Designing a minibinder against a Rhizopogon ricin B lectin domain protein

Target, a ricin B lectin domain-containing protein from Rhizopogon, possibly one domain of it: MNPVHSDGNDKSRCHIRYKGLYNIFSNAVKTAAATILPGEDVLRGITKTSKKWTLTYVDRDNGICMISDTLQGGFLGLKQIPDVEMIGAIYLSGDQQRWILEKAGDDYTISQVVNGEERFWYLASLGDTIKTSSSEDKQTWVFEPTY

Starting binder, 85 residues: MKLRRVTLEPSSDSPGDIVIIELEDGRHVIIKVRKDENGNKRFYLLIPDEDGDTFTVYEISEESARRIVEAAKANGDRVIEFIRR

Backbone model:
Amino acid sequence: MNPVHSDGNDKSRCHIRYKGLYNIFSNAVKTAAATILPGEDVLRGITKTSKKWTLTYVDRDNGICMISDTLQGGFLGLKQIPDVEMIGAIYLSGDQQRWILEKAGDDYTISQVVNGEERFWYLASLGDTIKTSSSEDKQTWVFEPTY
Amino acid sequence: MKLRRVTLEPSSDSPGDIVIIELEDGRHVIIKVRKDENGNKRFYLLIPDEDGDTFTVYEISEESARRIVEAAKANGDRVIEFIRR
Repeated sequence: MNPVHSDGNDKSRCHIRYKGLYNIFSNAVKTAAATILPGEDVLRGITKTSKKWTLTYVDRDNGICMISDTLQGGFLGLKQIPDVEMIGAIYLSGDQQRWILEKAGDDYTISQVVNGEERFWYLASLGDTIKTSSSEDKQTWVFEPTY
Repeated sequence: MKLRRVTLEPSSDSPGDIVIIELEDGRHVIIKVRKDENGNKRFYLLIPDEDGDTFTVYEISEESARRIVEAAKANGDRVIEFIRR
């Protein structure tokens, strides 16, 4: 197999588009999708849902984007003053926060820099809230395009 | 069981307690518990819509919520409880 030919194919197959609708699934907790339940504003990992998130790049070369709710509007982000019992939780709000997407194999890590440290999306178990955690706990996430 | 379709507004006390029931065919039904302004527990049945992007929400009684969970356990369905203390 010629390496030159492989490079071309790999670039086109794994690319997250500049803008689009995506389901976001946990690799650590298989089948769990990033979802906001009715009556809540916090992100959870729930199976058997196909919540659609709008991905908008701010700086594609550096993987900087916003993730927003297609139906309600609003952007995923951290609270300025964290709830002690919800440390690192991710909320839907009007605050246009940015996330760093970094390729890890065929999937992506999702992070922000908080007080000089990278904080990565982390899901402990099905039904739990998705939180940001240290780089030792970083997980990968599947962005599946929807049409 | 008494089913009253409702719309739930987001609240600052999320996340609340939930119970996830995995049916034999792989579908999930969620019971959500929420405290009202008087501290009384209110119970809701969340059913994923066919598009999977949204939920239909019914308010149910505490008795109905208990019966659903008990029936699921008796039927051997997987029941996952995420209850904060």

The site on the target includes a loop from Leu37 to Val42, strand residues Arg44, Ile46 and Thr47, a lysine-rich loop from Lys48 to Lys52, and further loop residues such as Met86, Leu126 and Gly127. All structures and binding effects here are computed, not measured. Each step makes substitutions in the working design, the best binder so far, and is compared with it.

Step 1. Q: What do K32M and R84N do to the starting binder? A: The pair is predicted to be beneficial and enters the working design. On the binder's second strand, Lys32 forms a salt bridge with target Glu40 but sits near the like-charged Arg44. Met32 packs against target Leu37 and Glu40, plausibly adding hydrophobic contact while removing repulsion. Binder position 84 gives up its hydrogen bond to the backbone of target Glu85. Neither substitution can be credited alone.

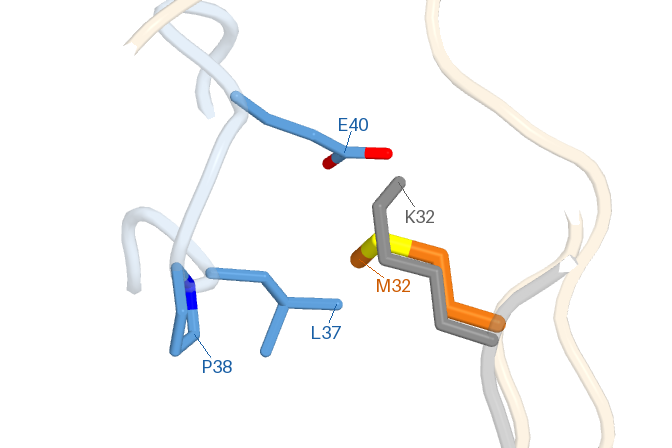
K32M near target Leu37, Pro38 and Glu40, with the old side chain gray, the new one orange and target residues blue. In every panel, a dashed line is a polar contact in that particular model; the discussion ignores those that don't recur across predictions.

Step 2. Q: How do G16S and I18L fare? A: They are predicted to be deleterious and are dropped. In a binder loop, Ser16 keeps glycine's backbone hydrogen bonds to target Glu40 and Arg44 and adds a bond to Glu40. On the first strand, Leu18 still meets target Leu37 and Arg44 but loses isoleucine's contact with Gly127, so side-chain shape may matter here.

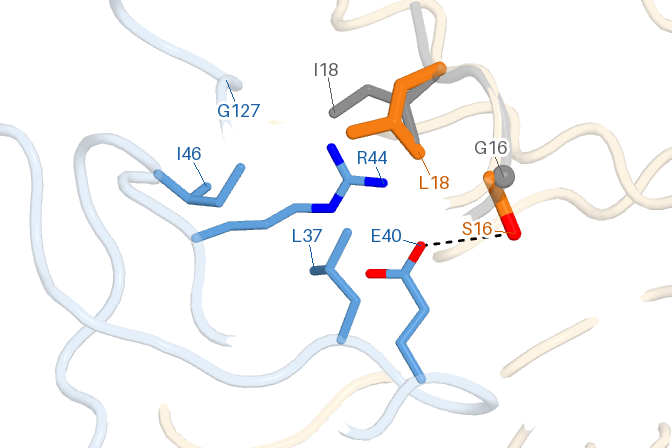
I18L and G16S with target Leu37, Glu40, Arg44 and Gly127.

Step 3. Q: What follows from E9D and P15K? A: The predicted effect is strongly deleterious, so neither is kept. Binder position 9 only grazes target Gly39 either way. Pro15 rests on target Val42 and Met86, whereas Lys15 finds no stable partner, and neighboring Gly16 loses its bonds to target Glu40 and Arg44. Proline probably both fits the hydrophobic patch and holds this loop in shape.

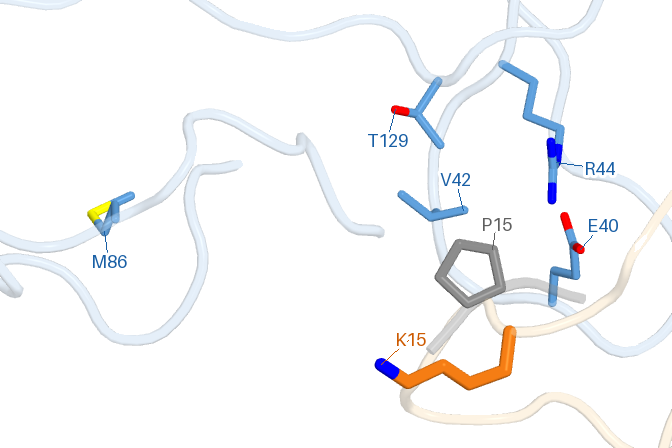
P15K with target Glu40, Val42, Arg44 and Met86.

Step 4. Q: What happens with S11A and M32G? A: This pair is predicted to be deleterious and is set aside. Binder Ala11 preserves serine's backbone hydrogen bond with target Gly39. Gly32 has no side chain to replace methionine against target Leu37 and Glu40, which is the likelier cost.

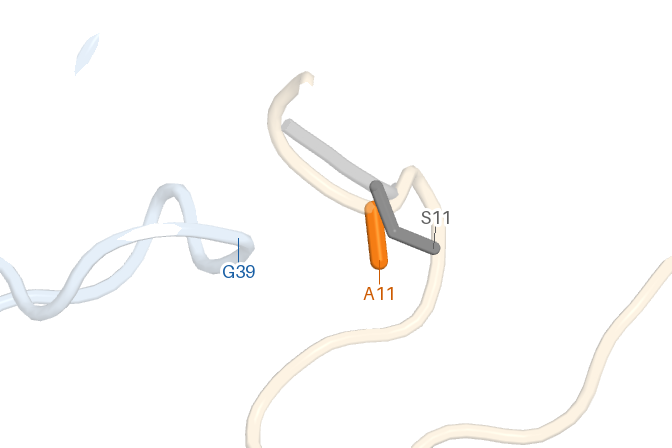
S11A beside target Gly39.

Step 5. Q: What is the effect of I20Q and D53I? A: They are predicted to be strongly deleterious and are discarded. Binder Ile20, on the first strand, lies at the edge of target Ile46, Leu126 and Gly127, while loop residue Asp53 packs on target Lys52 and bonds to its backbone. The variant has no reliable pose, so its contacts are unknown. A polar group near hydrophobic residues, or a hydrophobic one among lysines, could be responsible.

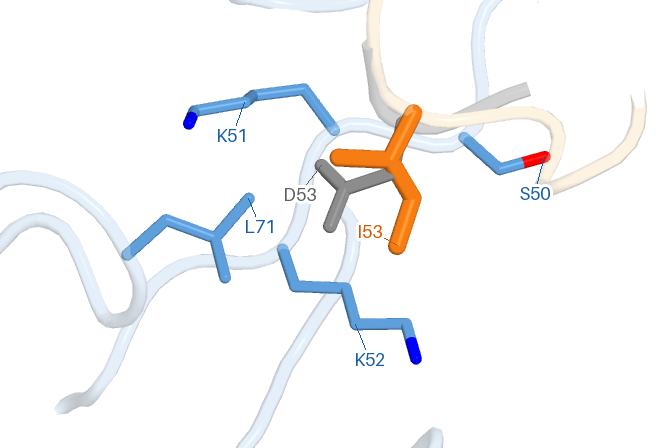
D53I, overlaid on the earlier design's pose, with target Ser50, Lys51 and Lys52.

Step 6. Q: How does the binder respond to D51Q and D53T? A: A deleterious effect is predicted, and the working design stands. Binder Gln51 gains a backbone hydrogen bond to target Thr49, but Thr53 lets go of target Lys52, and Gly52 between them loses its backbone bond with target Ser50. Removing acidic groups probably suits this lysine-rich loop poorly.

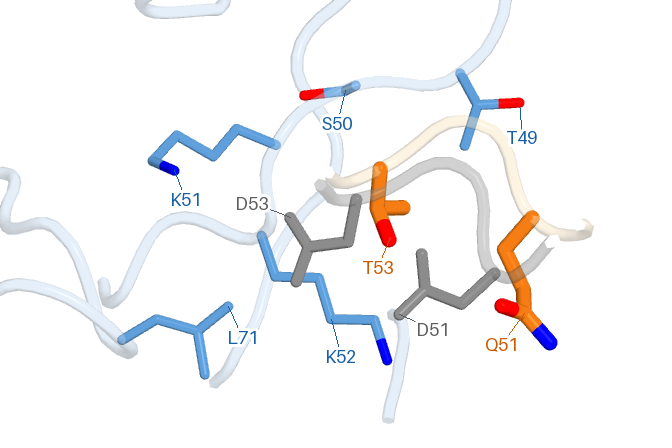
D53T and D51Q with target Thr49, Ser50, Lys51 and Lys52.

Step 7. Q: What comes of I18V and L46V? A: These are predicted to be strongly deleterious and are not retained. Binder Ile18 and third-strand Leu46 both contact target Leu37, and neither valine reaches it. Val18 also loses target Gly127, keeping Arg44, while Val46 keeps Pro38. The shorter side chains seem to leave the hydrophobic center underfilled.

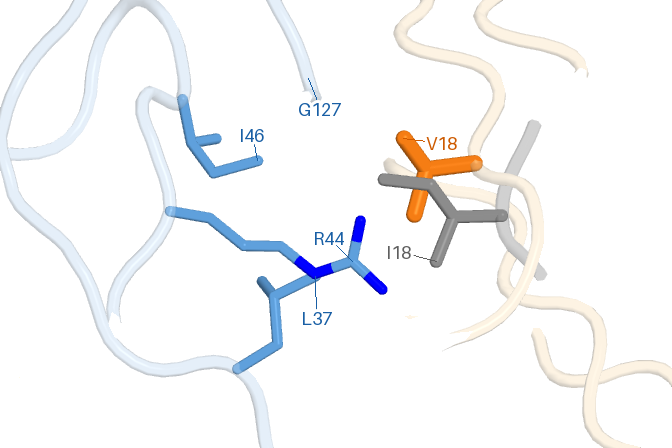
I18V with target Leu37, Arg44, Ile46 and Gly127.

Step 8. Q: How do G52A and V57R turn out? A: The prediction is strongly deleterious, and both are dropped. Binder Gly52 bonds backbone to backbone with target Ser50, and fourth-strand Val57 sits on target Pro38. The variant cannot be placed with confidence. Alanine may restrict the loop, or the long, charged arginine may fit badly against proline.

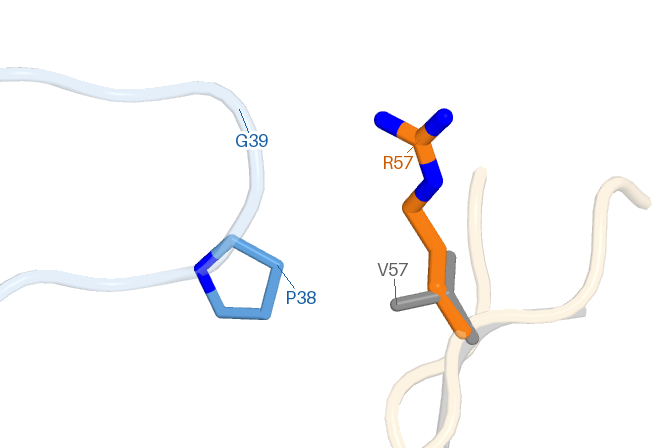
V57R, overlaid on the earlier design's pose, with target Pro38 and Gly39.

Step 9. Q: What do L8Y and H28Q bring? A: They are predicted to be strongly deleterious and go no further. On the binder's second strand, Gln28 keeps histidine's packing on target Thr47 and Lys48 and bonds to the Thr47 backbone. Loop residue Tyr8, however, loses leucine's hold on target Pro38 and Gly39, suggesting that the larger ring does not fit.

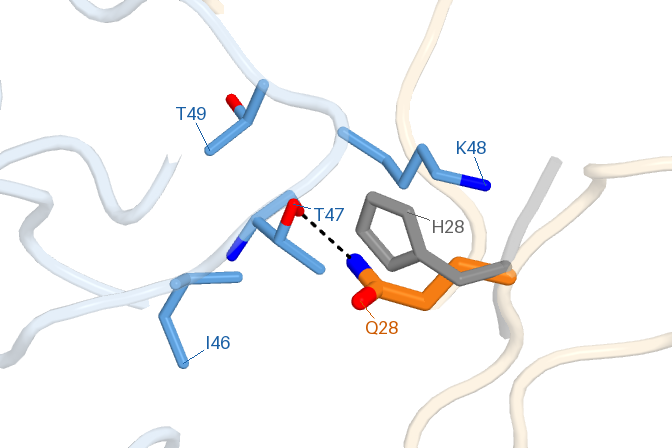
H28Q with target Ile46, Thr47, Lys48 and Thr49.

Step 10. Q: What is the result of R34K and I80T? A: The pair is predicted to be beneficial and joins the working design. Binder Arg34, on the second strand, packs on target Gly39, and fifth-strand Ile80 on target Leu126; their replacements only brush the target. Elsewhere, binder Ile20 takes up contact with target Leu126 as Phe82 loses it, and Asp53 settles against target Lys51. The substituted residues' own contacts do not explain the gain.

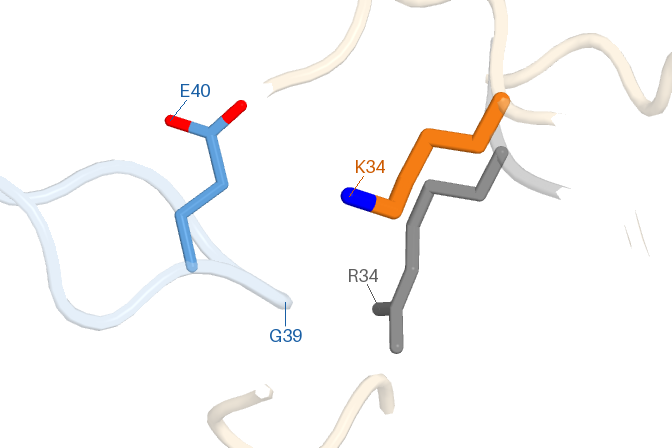
R34K beside target Gly39 and Glu40.

Step 11. Q: How do G16S and D53E perform? A: They are predicted to be deleterious and are left out. Binder Ser16 retains the backbone bonds to target Glu40 and Arg44. Glu53 keeps aspartate's salt bridge with target Lys51, reaches Leu71 and bonds to the Lys52 backbone. Binder His28 loses a bond to the backbone of target Thr47, but the contacts give no clear explanation.

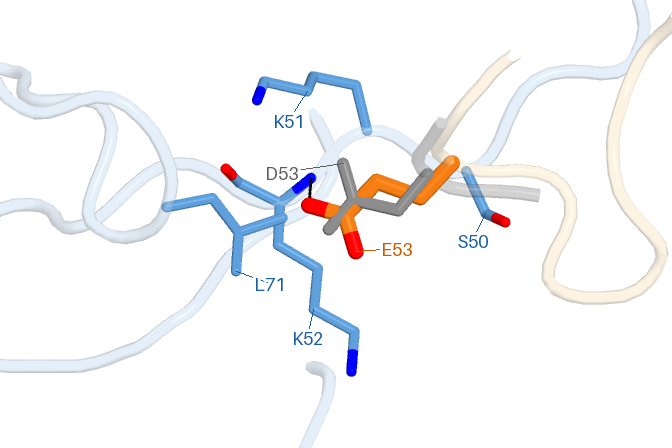
D53E with target Ser50, Lys51, Lys52 and Leu71.

Step 12. Q: What happens with E9P and D53E? A: Predicted to be deleterious, this pair is also dropped. Binder Pro9, like glutamate, only skims target Gly39. Glu53 again adds contacts with target Leu71 and the Lys52 backbone, and binder Leu8 and Lys34 gain bonds to target Gly39. These gains leave the outcome unexplained.

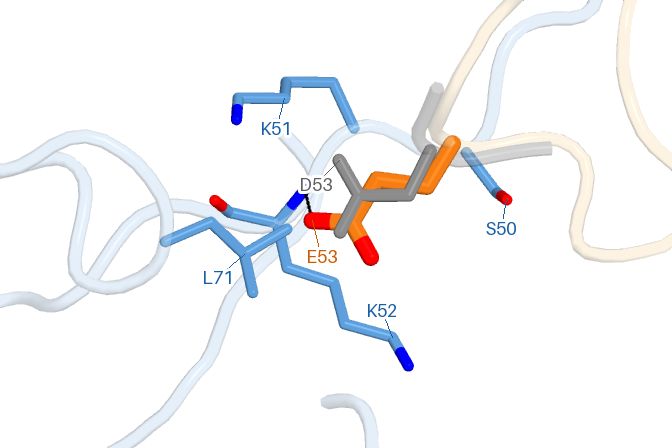
D53E near target Lys51, Lys52 and Leu71.

Step 13. Q: What do E22D and D53E do? A: Their effect is predicted to be deleterious, so the working design stays. On the binder's first strand, the shorter Asp22 keeps the salt bridge with target Lys48 but loses packing on Thr47. Glu53 makes the same additions as before but approaches the like-charged target Asp69. Binder Ile20 and Ile30 lose target Leu126 and Ile46, respectively. Lost packing and repulsion may both contribute.

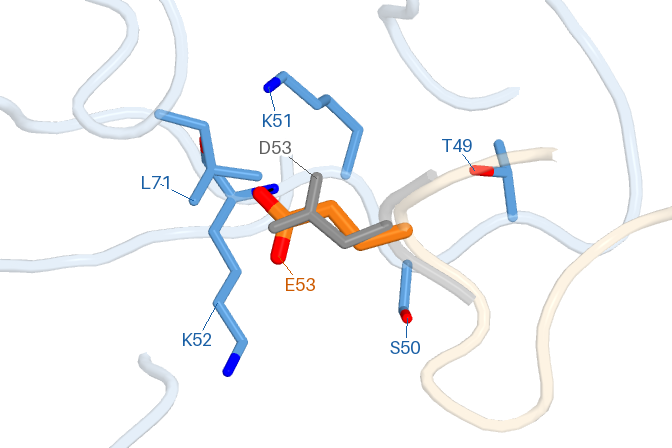
D53E with target Thr49, Lys51, Lys52 and Leu71.

Step 14. Q: How do P15R and M32H fare? A: They are predicted to be strongly deleterious and are discarded. Binder Arg15 keeps target Met86 and bonds to Tyr91, but loses Val42 and Thr129 and nears the positive Lys79. His32 keeps target Glu40 but loses Leu37. Binder Ser11 and Gly16 lose their backbone bonds to the target, again suggesting that proline organizes this loop.

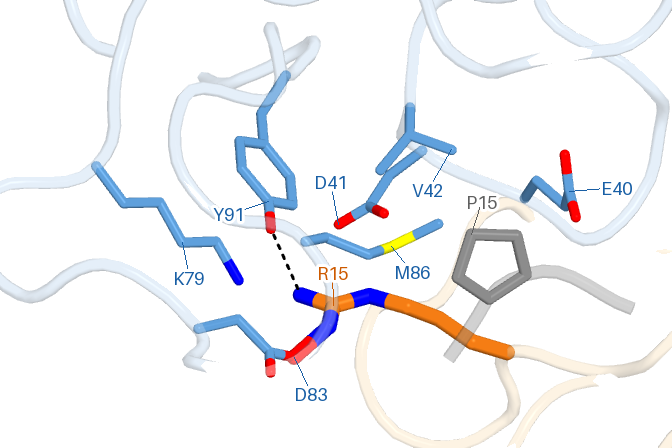
P15R with target Val42, Lys79, Met86 and Tyr91.

Step 15. Q: What follows from K34Q and D51E? A: The pair is predicted to be deleterious and is not kept. Both positions start with only glancing contact. Binder Gln34 bonds to the backbone of target Gly39, and the Glu51 backbone bonds to target Ser50. Binder Asp53, though, loses its packing and salt bridge with target Lys51, which may outweigh the new bonds.

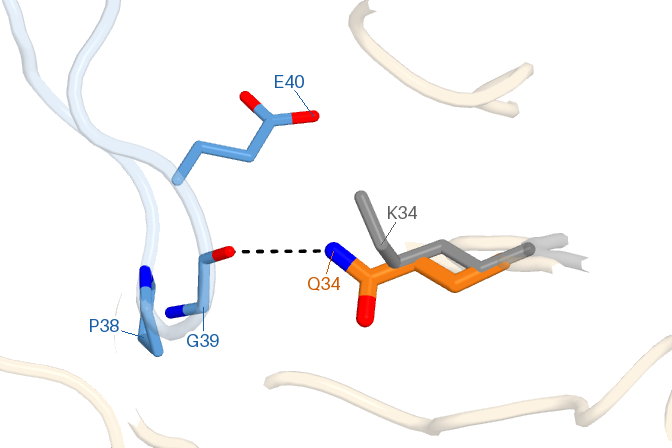
K34Q with target Pro38, Gly39 and Glu40.

Step 16. Q: What comes of M32L and D53E? A: A strongly deleterious effect is predicted, and neither is adopted. Binder Met32 lies against target Leu37 and Glu40, and Asp53 against target Lys51 and Lys52; the variant yields no trustworthy pose. Since other Glu53 variants keep a pose, suspicion falls on branched leucine replacing flexible methionine, though this pairing cannot settle it.

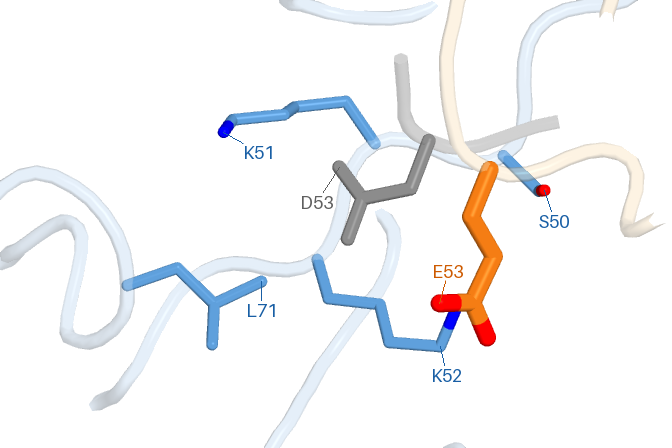
D53E, overlaid on the earlier design's pose, with target Lys51, Lys52 and Leu71.

The best design comes from step 10 and carries K32M, R34K, I80T and R84N. Together they are predicted to be strongly beneficial relative to the start, and the interface is modelled with confidence.

Final sequence: MKLRRVTLEPSSDSPGDIVIIELEDGRHVIIMVKKDENGNKRFYLLIPDEDGDTFTVYEISEESARRIVEAAKANGDRVTEFINR

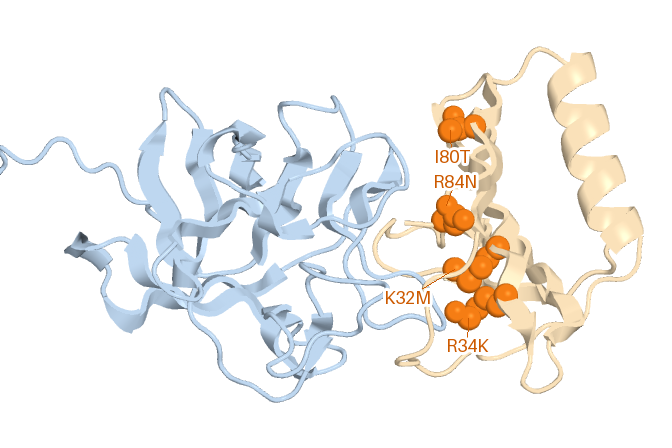
The final complex, with the target pale blue, the binder pale orange and side chains that differ from the start as orange spheres.

For this target, the predictions favor closely fitted hydrophobic side chains around its Leu37 and Pro38, supplied by binder Leu8, Ile18, Ile30, Met32, Leu46, Phe55 and Val57. They favor binder Pro15 against target Val42 and Met86, with the backbones of Ser11 and Gly16 bonding to target Gly39, Glu40 and Arg44. Along the target's lysine-rich loop, they favor binder Glu22 paired with Lys48, His28 against Thr47, Gly52 bonded to Ser50, and Asp53 paired with Lys51.

Because substitutions come in pairs, the cautions for the binder are inferences. The predictions disfavor shortening residues 18 and 46, bulky replacements at 8 or 57, a positive residue at 15, and glycine, histidine or leucine for Met32. Every variant replacing Asp53 is predicted to do worse, even with glutamate, so extra contacts alone are a poor guide to a better design.